Q: The target is an anti-sigma factor antagonist from Streptomycetaceae.

Target sequence: MHEGVNGDRAAGNREGRPPFGCPLGDILPAPTPYARTYRVRQTTVVELSGEIDLGSAQDVHPHLDAAALWPLPLLVVFDLGPLEFIDCFGLALLVRARRRVLDRGGRTAMACAHPPTRKLLVMTGLDAVFLPAPTLDEALRA

Starting minibinder: MKITIIVEKREDVVWFIVFVRGKTYVVAIRLGENLKVSMFGFDDDDEPIAAHMTVPNTGGESELLEYAYAILRNEGIPPN

Backbone model:
Amino acid sequence: MHEGVNGDRAAGNREGRPPFGCPLGDILPAPTPYARTYRVRQTTVVELSGEIDLGSAQDVHPHLDAAALWPLPLLVVFDLGPLEFIDCFGLALLVRARRRVLDRGGRTAMACAHPPTRKLLVMTGLDAVFLPAPTLDEALRA
Amino acid sequence: MKITIIVEKREDVVWFIVFVRGKTYVVAIRLGENLKVSMFGFDDDDEPIAAHMTVPNTGGESELLEYAYAILRNEGIPPN
Repeated sequence: MHEGVNGDRAAGNREGRPPFGCPLGDILPAPTPYARTYRVRQTTVVELSGEIDLGSAQDVHPHLDAAALWPLPLLVVFDLGPLEFIDCFGLALLVRARRRVLDRGGRTAMACAHPPTRKLLVMTGLDAVFLPAPTLDEALRA
Repeated sequence: MKITIIVEKREDVVWFIVFVRGKTYVVAIRLGENLKVSMFGFDDDDEPIAAHMTVPNTGGESELLEYAYAILRNEGIPPN
């Protein structure tokens, strides 16, 4: 039995017990300057910070993917509270992530208090898609 | 083709809402040493489409519209 020695912390065969509750969606990516993902009860929160565009997409994409792959019940909140800027490429990343969650039978919500970002959502018509709440607490209750 | 121009100068970004063949597309141009042009819209199957390009900034405002047309044209969305 290759897991019985000193708790096998170094052996790291965590997924060696595979059949139950070990989908890839249970593994959350490490935080980056642009994104972190964490759990609040049954909700996965993807917090976006800084400037989201093509240049930061590599740091954001894994967080959106991991959130969309979480096991059901699938509840994802996009937290744009710390966001400084987002362009059309960044908006597309969020729309695609939302679509993936919905396609899996999940639900999404959004928190956005930053006035320039709220104005952008209105200008693009995406306020009707994301229905942004003013605070994370309100988005978590949606 | 109708083009609506919305300018947001606080962050040095110019937004274009472009109506082409009954469809709406949004183009953002972020001003800087180079222009960072991005586009977002939905195709006929309601799938999101997006593109990005970086071009030299020559300082001309009329040139911004030409870049908005260019990114749309690169995605197969010709202006009328």

All structures and binding outcomes here come from computational prediction, not from measurement.

What does S38Y do to the binder?

A: Predicted binding is much weaker. The binder's Ser38 hydrogen-bonds to the backbone of target Cys88, and with tyrosine there, no reliable complex emerges. The ring probably cannot fit where a small hydroxyl approaches the target so closely. The starting sequence remains the working design.

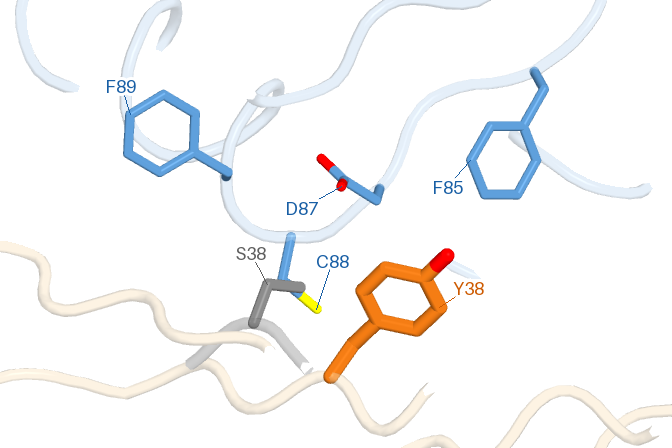
S38Y beside target Asp87, Cys88 and Phe89, with the old side chain gray, the new one orange and target residues blue. The close-ups each come from a single predicted structure, whose polar contacts are dashed; a bond that most other predictions lack is treated as absent in the text.

Q: What about K36F with F40V?

A: Computed binding goes down, so neither is kept. Phe36 reaches target Leu54 and Phe89, where lysine had no steady partner. But Val40 loses the contacts Phe40 made with target Ala92, Val95 and Leu126, touching only Cys88 and Thr124. The binder shifts, and its Ser38 hydrogen bond and Arg30 salt bridge break. Valine may be too small for this hydrophobic patch.

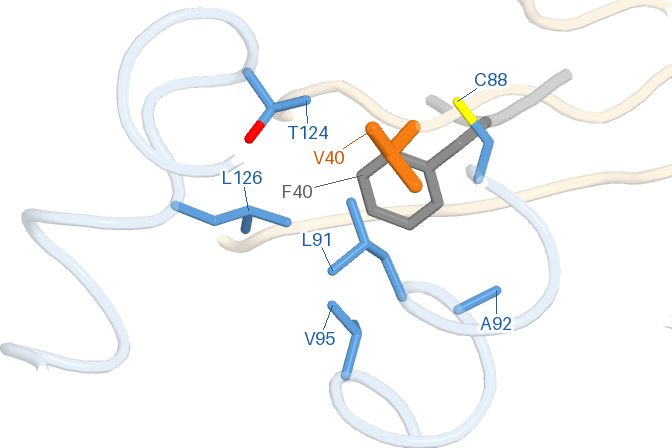
F40V among target Cys88, Ala92, Val95, Thr124 and Leu126.

Q: And R30H with P48E?

A: This design underperforms badly in silico and is dropped. Arg30 had paired with target Glu51, while Pro48 lay against target Val95 and Arg96. The variant cannot be placed reliably, so it is unclear which change matters more.

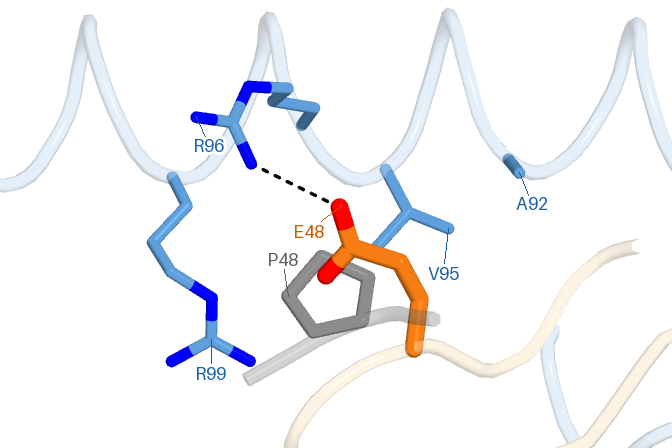
P48E near target Val95, Arg96 and Arg99.

Q: How do R10E and W15F fare?

A: Predicted binding is stronger, and this becomes the working design. Glu10 touches target Pro116, whereas arginine made no lasting contact. Phe15 keeps tryptophan's contacts with target Leu120 and Met123 but gives up Asp87 and Cys88. The smaller ring may sit more comfortably, and glutamate may suit the target's nearby Lys119, but their effects cannot be separated.

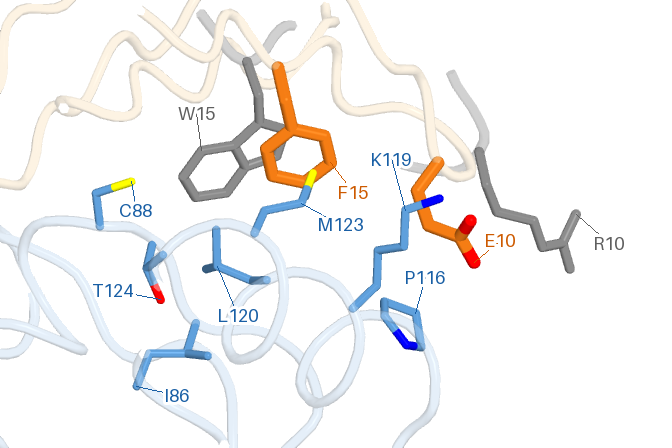
W15F and R10E with target Pro116, Lys119, Leu120 and Met123.

Q: What happens with D46Y and A50E?

A: They are expected to hurt and are left out. Asp46 made a backbone hydrogen bond to target Arg99, which Tyr46 only grazes. Glu50 touches target Ala92 as well as alanine's partner, Phe89. Removing an acid near arginine and adding one against nonpolar residues could both be costly.

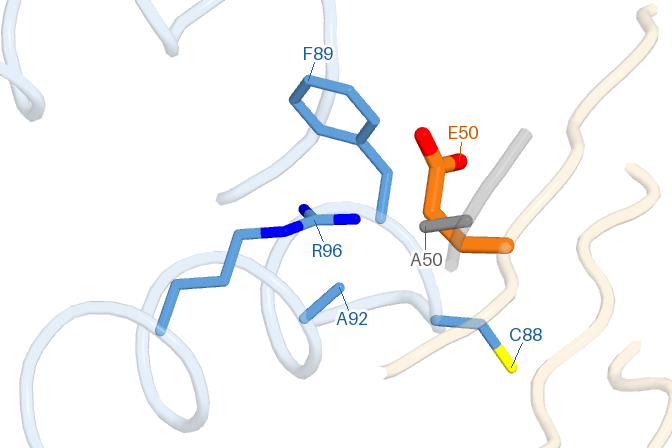
A50E beside target Phe89, Ala92 and Arg96.

Q: What about F40W with P48E?

A: Computed binding falls sharply, and the working design stands. Trp40 keeps most of phenylalanine's contacts but loses target Val95, as does position 48. Glu48 forms a salt bridge with target Arg96, while the one between binder Glu47 and target Arg99 disappears. The new charge pair apparently cannot offset a poorer fit along this helix.

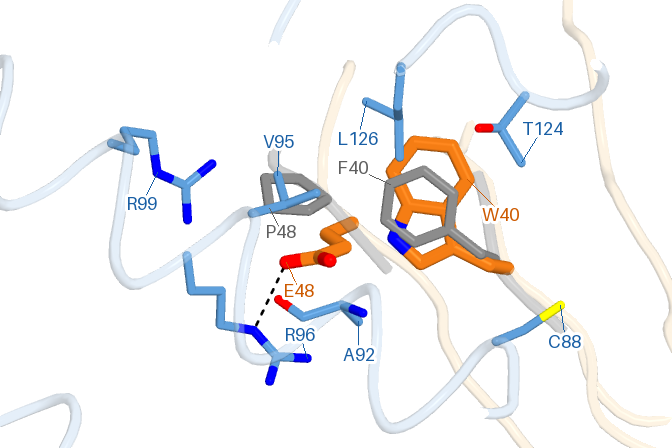
F40W and P48E with target Ala92, Val95, Arg96 and Arg99.

Q: And E8A with S38A?

A: Predicted binding is far weaker, with no dependable binding arrangement, so both are rejected. Glu8 had formed a salt bridge with target Lys119 and rested on Met123, while Ser38 bonded to the target's Cys88 backbone. Alanine's methyl group can supply neither polar interaction.

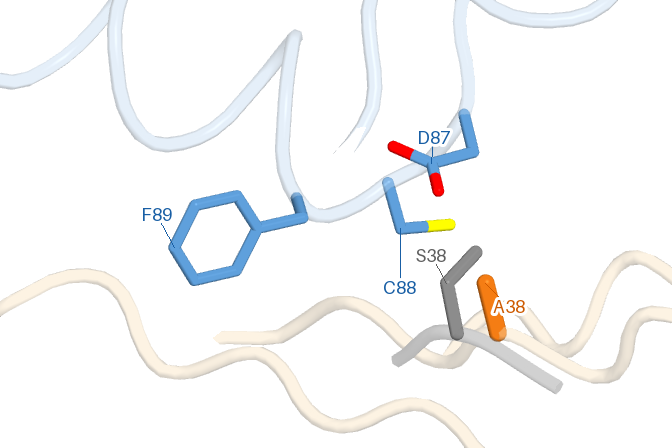
S38A next to target Asp87, Cys88 and Phe89.

Q: How do E8D and F15I compare?

A: They underperform by a wide margin in silico and are discarded. Asp8 keeps the charge but, one carbon shorter, no longer holds target Lys119 or Met123. Ile15 retains target Met123 and loses Leu120. Reach and shape seem to matter here, beyond charge or hydrophobicity alone.

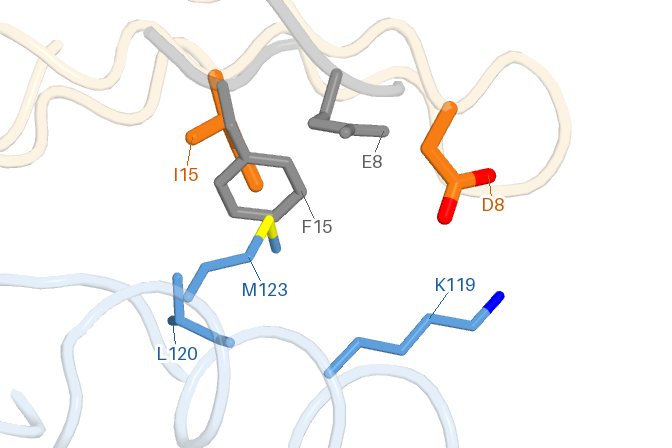
F15I and E8D facing target Lys119, Leu120 and Met123.

Q: What do F15L and F40E do?

A: They are expected to hurt severely, and neither stays. Both binder phenylalanines had covered hydrophobic target residues, including Leu120 for Phe15 and Val95 and Leu126 for Phe40. Burying a charge at position 40 is a plausible cause, though there is no trustworthy complex to inspect and Leu15 may contribute.

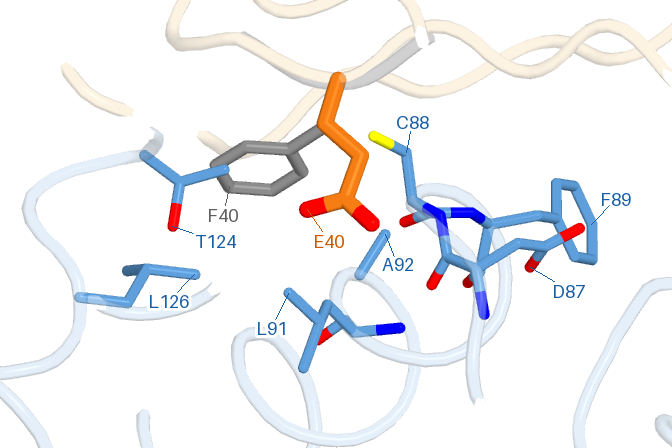
F40E, laid onto the working design's pose, among target Cys88, Leu91, Ala92 and Leu126.

Q: What about A50I with H52E?

A: Computed binding goes down, so the pair is set aside. Ile50 adds target Ala92 to the existing Phe89 contact. Glu52 touches target Leu54 as histidine did, but brings a negative charge close to the target's Asp53 and Asp87, which probably repel it.

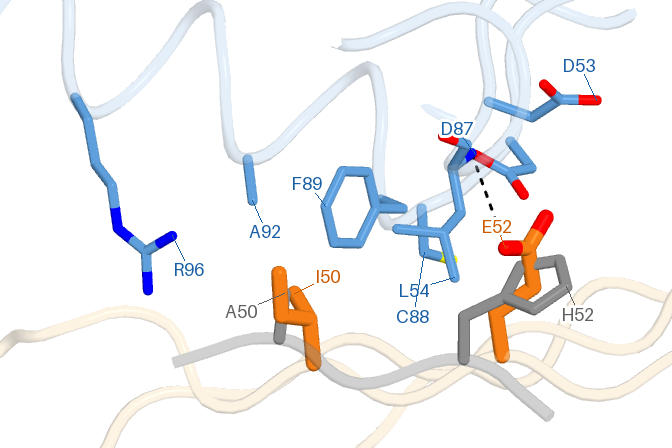
A50I and H52E with target Asp53, Leu54, Asp87, Phe89 and Ala92.

Q: And R30S alone?

A: It outperforms the working design in silico and is carried forward. Ser30 still touches target Phe85 but gives up the salt bridge to Glu51, while binder Phe15 gains target Lys119. The contacts do not readily explain the improvement.

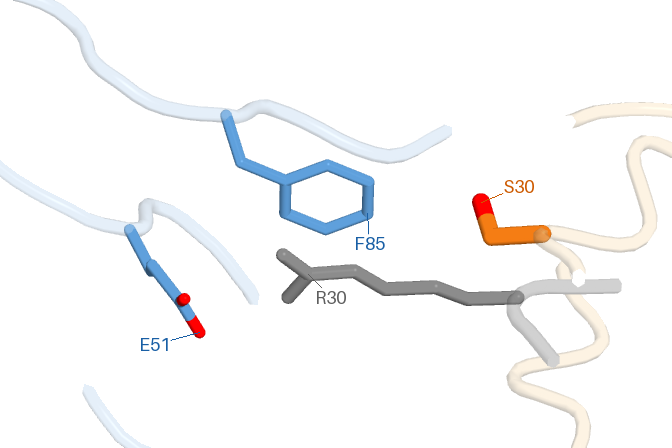
R30S beside target Glu51 and Phe85.

Q: How do I17K and H52S fare?

A: Computed binding goes up, and both join the working design. Lys17 lies against target Met123 as isoleucine did, presumably using its hydrocarbon stem. His52 rested on target Leu54, whereas Ser52 only brushes Leu54, Asp87 and Phe89. A small neutral residue may suit that acidic edge, but either mutation could be responsible.

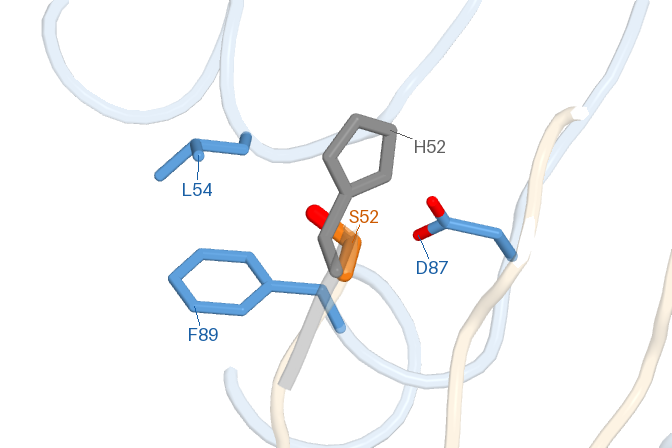
H52S near target Leu54, Asp87 and Phe89.

Q: What happens with A50L and S52T?

A: Predicted binding is weaker, so Ala50 and Ser52 stay. Leu50 adds target Ala92, and Thr52 meets target Phe89 more fully than serine did. Elsewhere, binder Glu10 loses a salt bridge with target Lys119. Extra bulk around Phe89 may nudge the binder out of place.

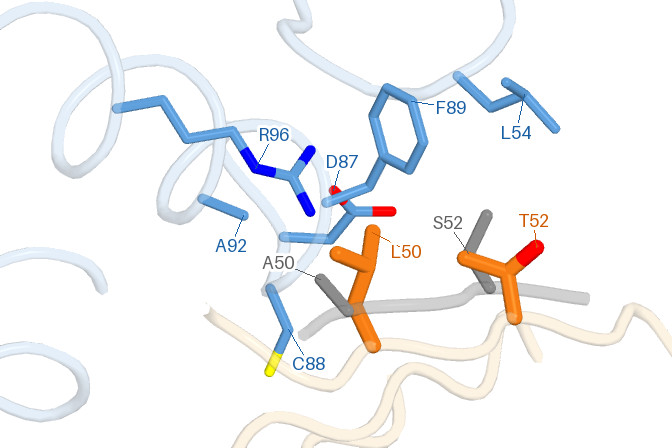
A50L and S52T around target Leu54, Phe89 and Ala92.

Q: What about S30R with P78I?

A: The pair is expected to help and is adopted. Arg30 keeps serine's contact with target Phe85 and restores the Glu51 salt bridge, while binder Glu10 and Glu11 gain target Pro116. Position 78, in a loop, has no steady target contact before or after. Since removing Arg30 was favorable earlier, the salt bridge cannot simply take the credit; Ile78 or the intervening mutations may matter.

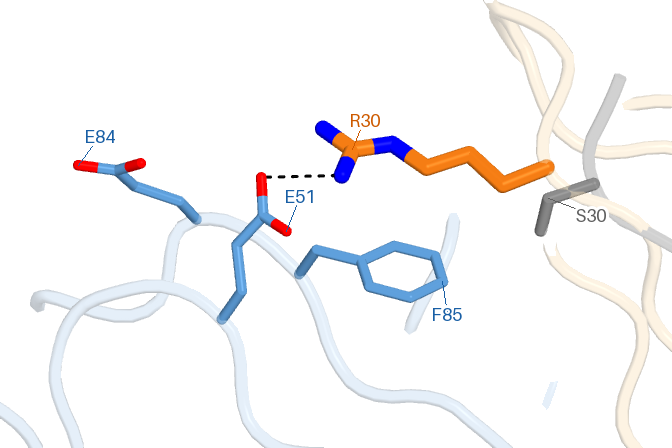
S30R with target Glu51, Glu84 and Phe85.

Q: And I6P with E10D?

A: This design underperforms in silico and is not kept. Asp10 retains target Lys119 but loses glutamate's contacts with Pro115 and Pro116. Ile6 only skimmed target Met123, and Pro6 has no steady contact. Proline also lacks a backbone amide hydrogen, so it may disturb the binder's first strand.

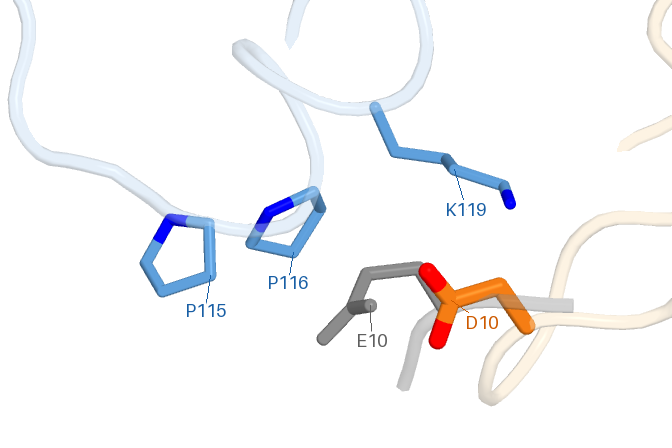
E10D beside target Pro115, Pro116 and Lys119.

Q: What do M39Q and F40M do?

A: Predicted binding is essentially unchanged, and the working design stays. Position 39 hardly meets target Cys88 with either side chain. Met40 keeps target Cys88, Leu91 and Ala92 but loses Val95, Thr124 and Leu126. Binder Phe42 picks up Leu126, which may compensate.

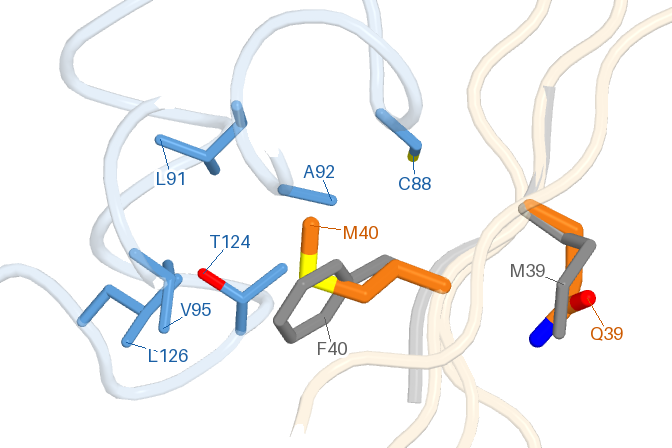
F40M and M39Q among target Cys88, Leu91, Ala92 and Leu126.

Q: Which design comes out best overall?

A: The one carrying R10E, W15F, I17K, H52S and P78I. Its predicted binding is much stronger than the starting design's, and its interface is modelled with confidence.

Final sequence: MKITIIVEKEEDVVFFKVFVRGKTYVVAIRLGENLKVSMFGFDDDDEPIAASMTVPNTGGESELLEYAYAILRNEGIIPN

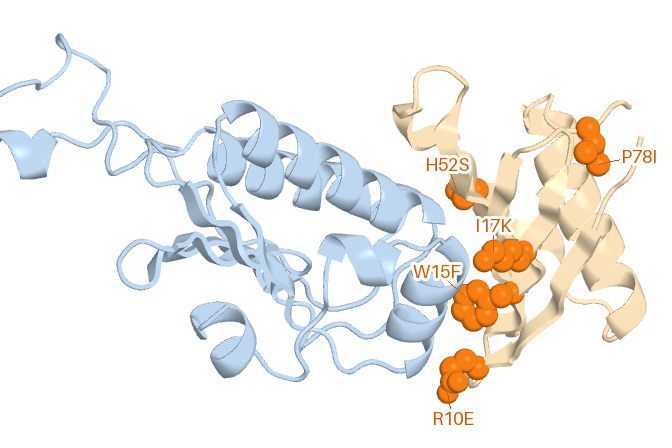
The whole final complex, with the target pale blue, the binder pale orange and side chains that differ from the start as orange spheres.

Q: What does this target want from a binder?

A: The predictions favor a sheet presenting well-sized hydrophobic side chains to the target's helices: Phe40, or possibly methionine, against target Cys88, Leu91 and Ala92, and Phe15 against target Leu120 and Met123. They also favor a small Ser38 bonding to the target's Cys88 backbone, and Pro48 against target Val95 and Arg96. Around these, binder Glu8 and Glu10 reach target Lys119, binder Asp46 and Glu47 pair with target Arg99, and binder positions 50 and 52 stay small. Position 30 accepts arginine or serine.

The predictions argue against bulk at binder positions 38 and 50, valine, tryptophan or glutamate at 40, aliphatic replacements at 15, shorter acids at 8 and 10, and glutamate at 48 or 52. Most of these mutations come in pairs, so the advice for any single position is an inference.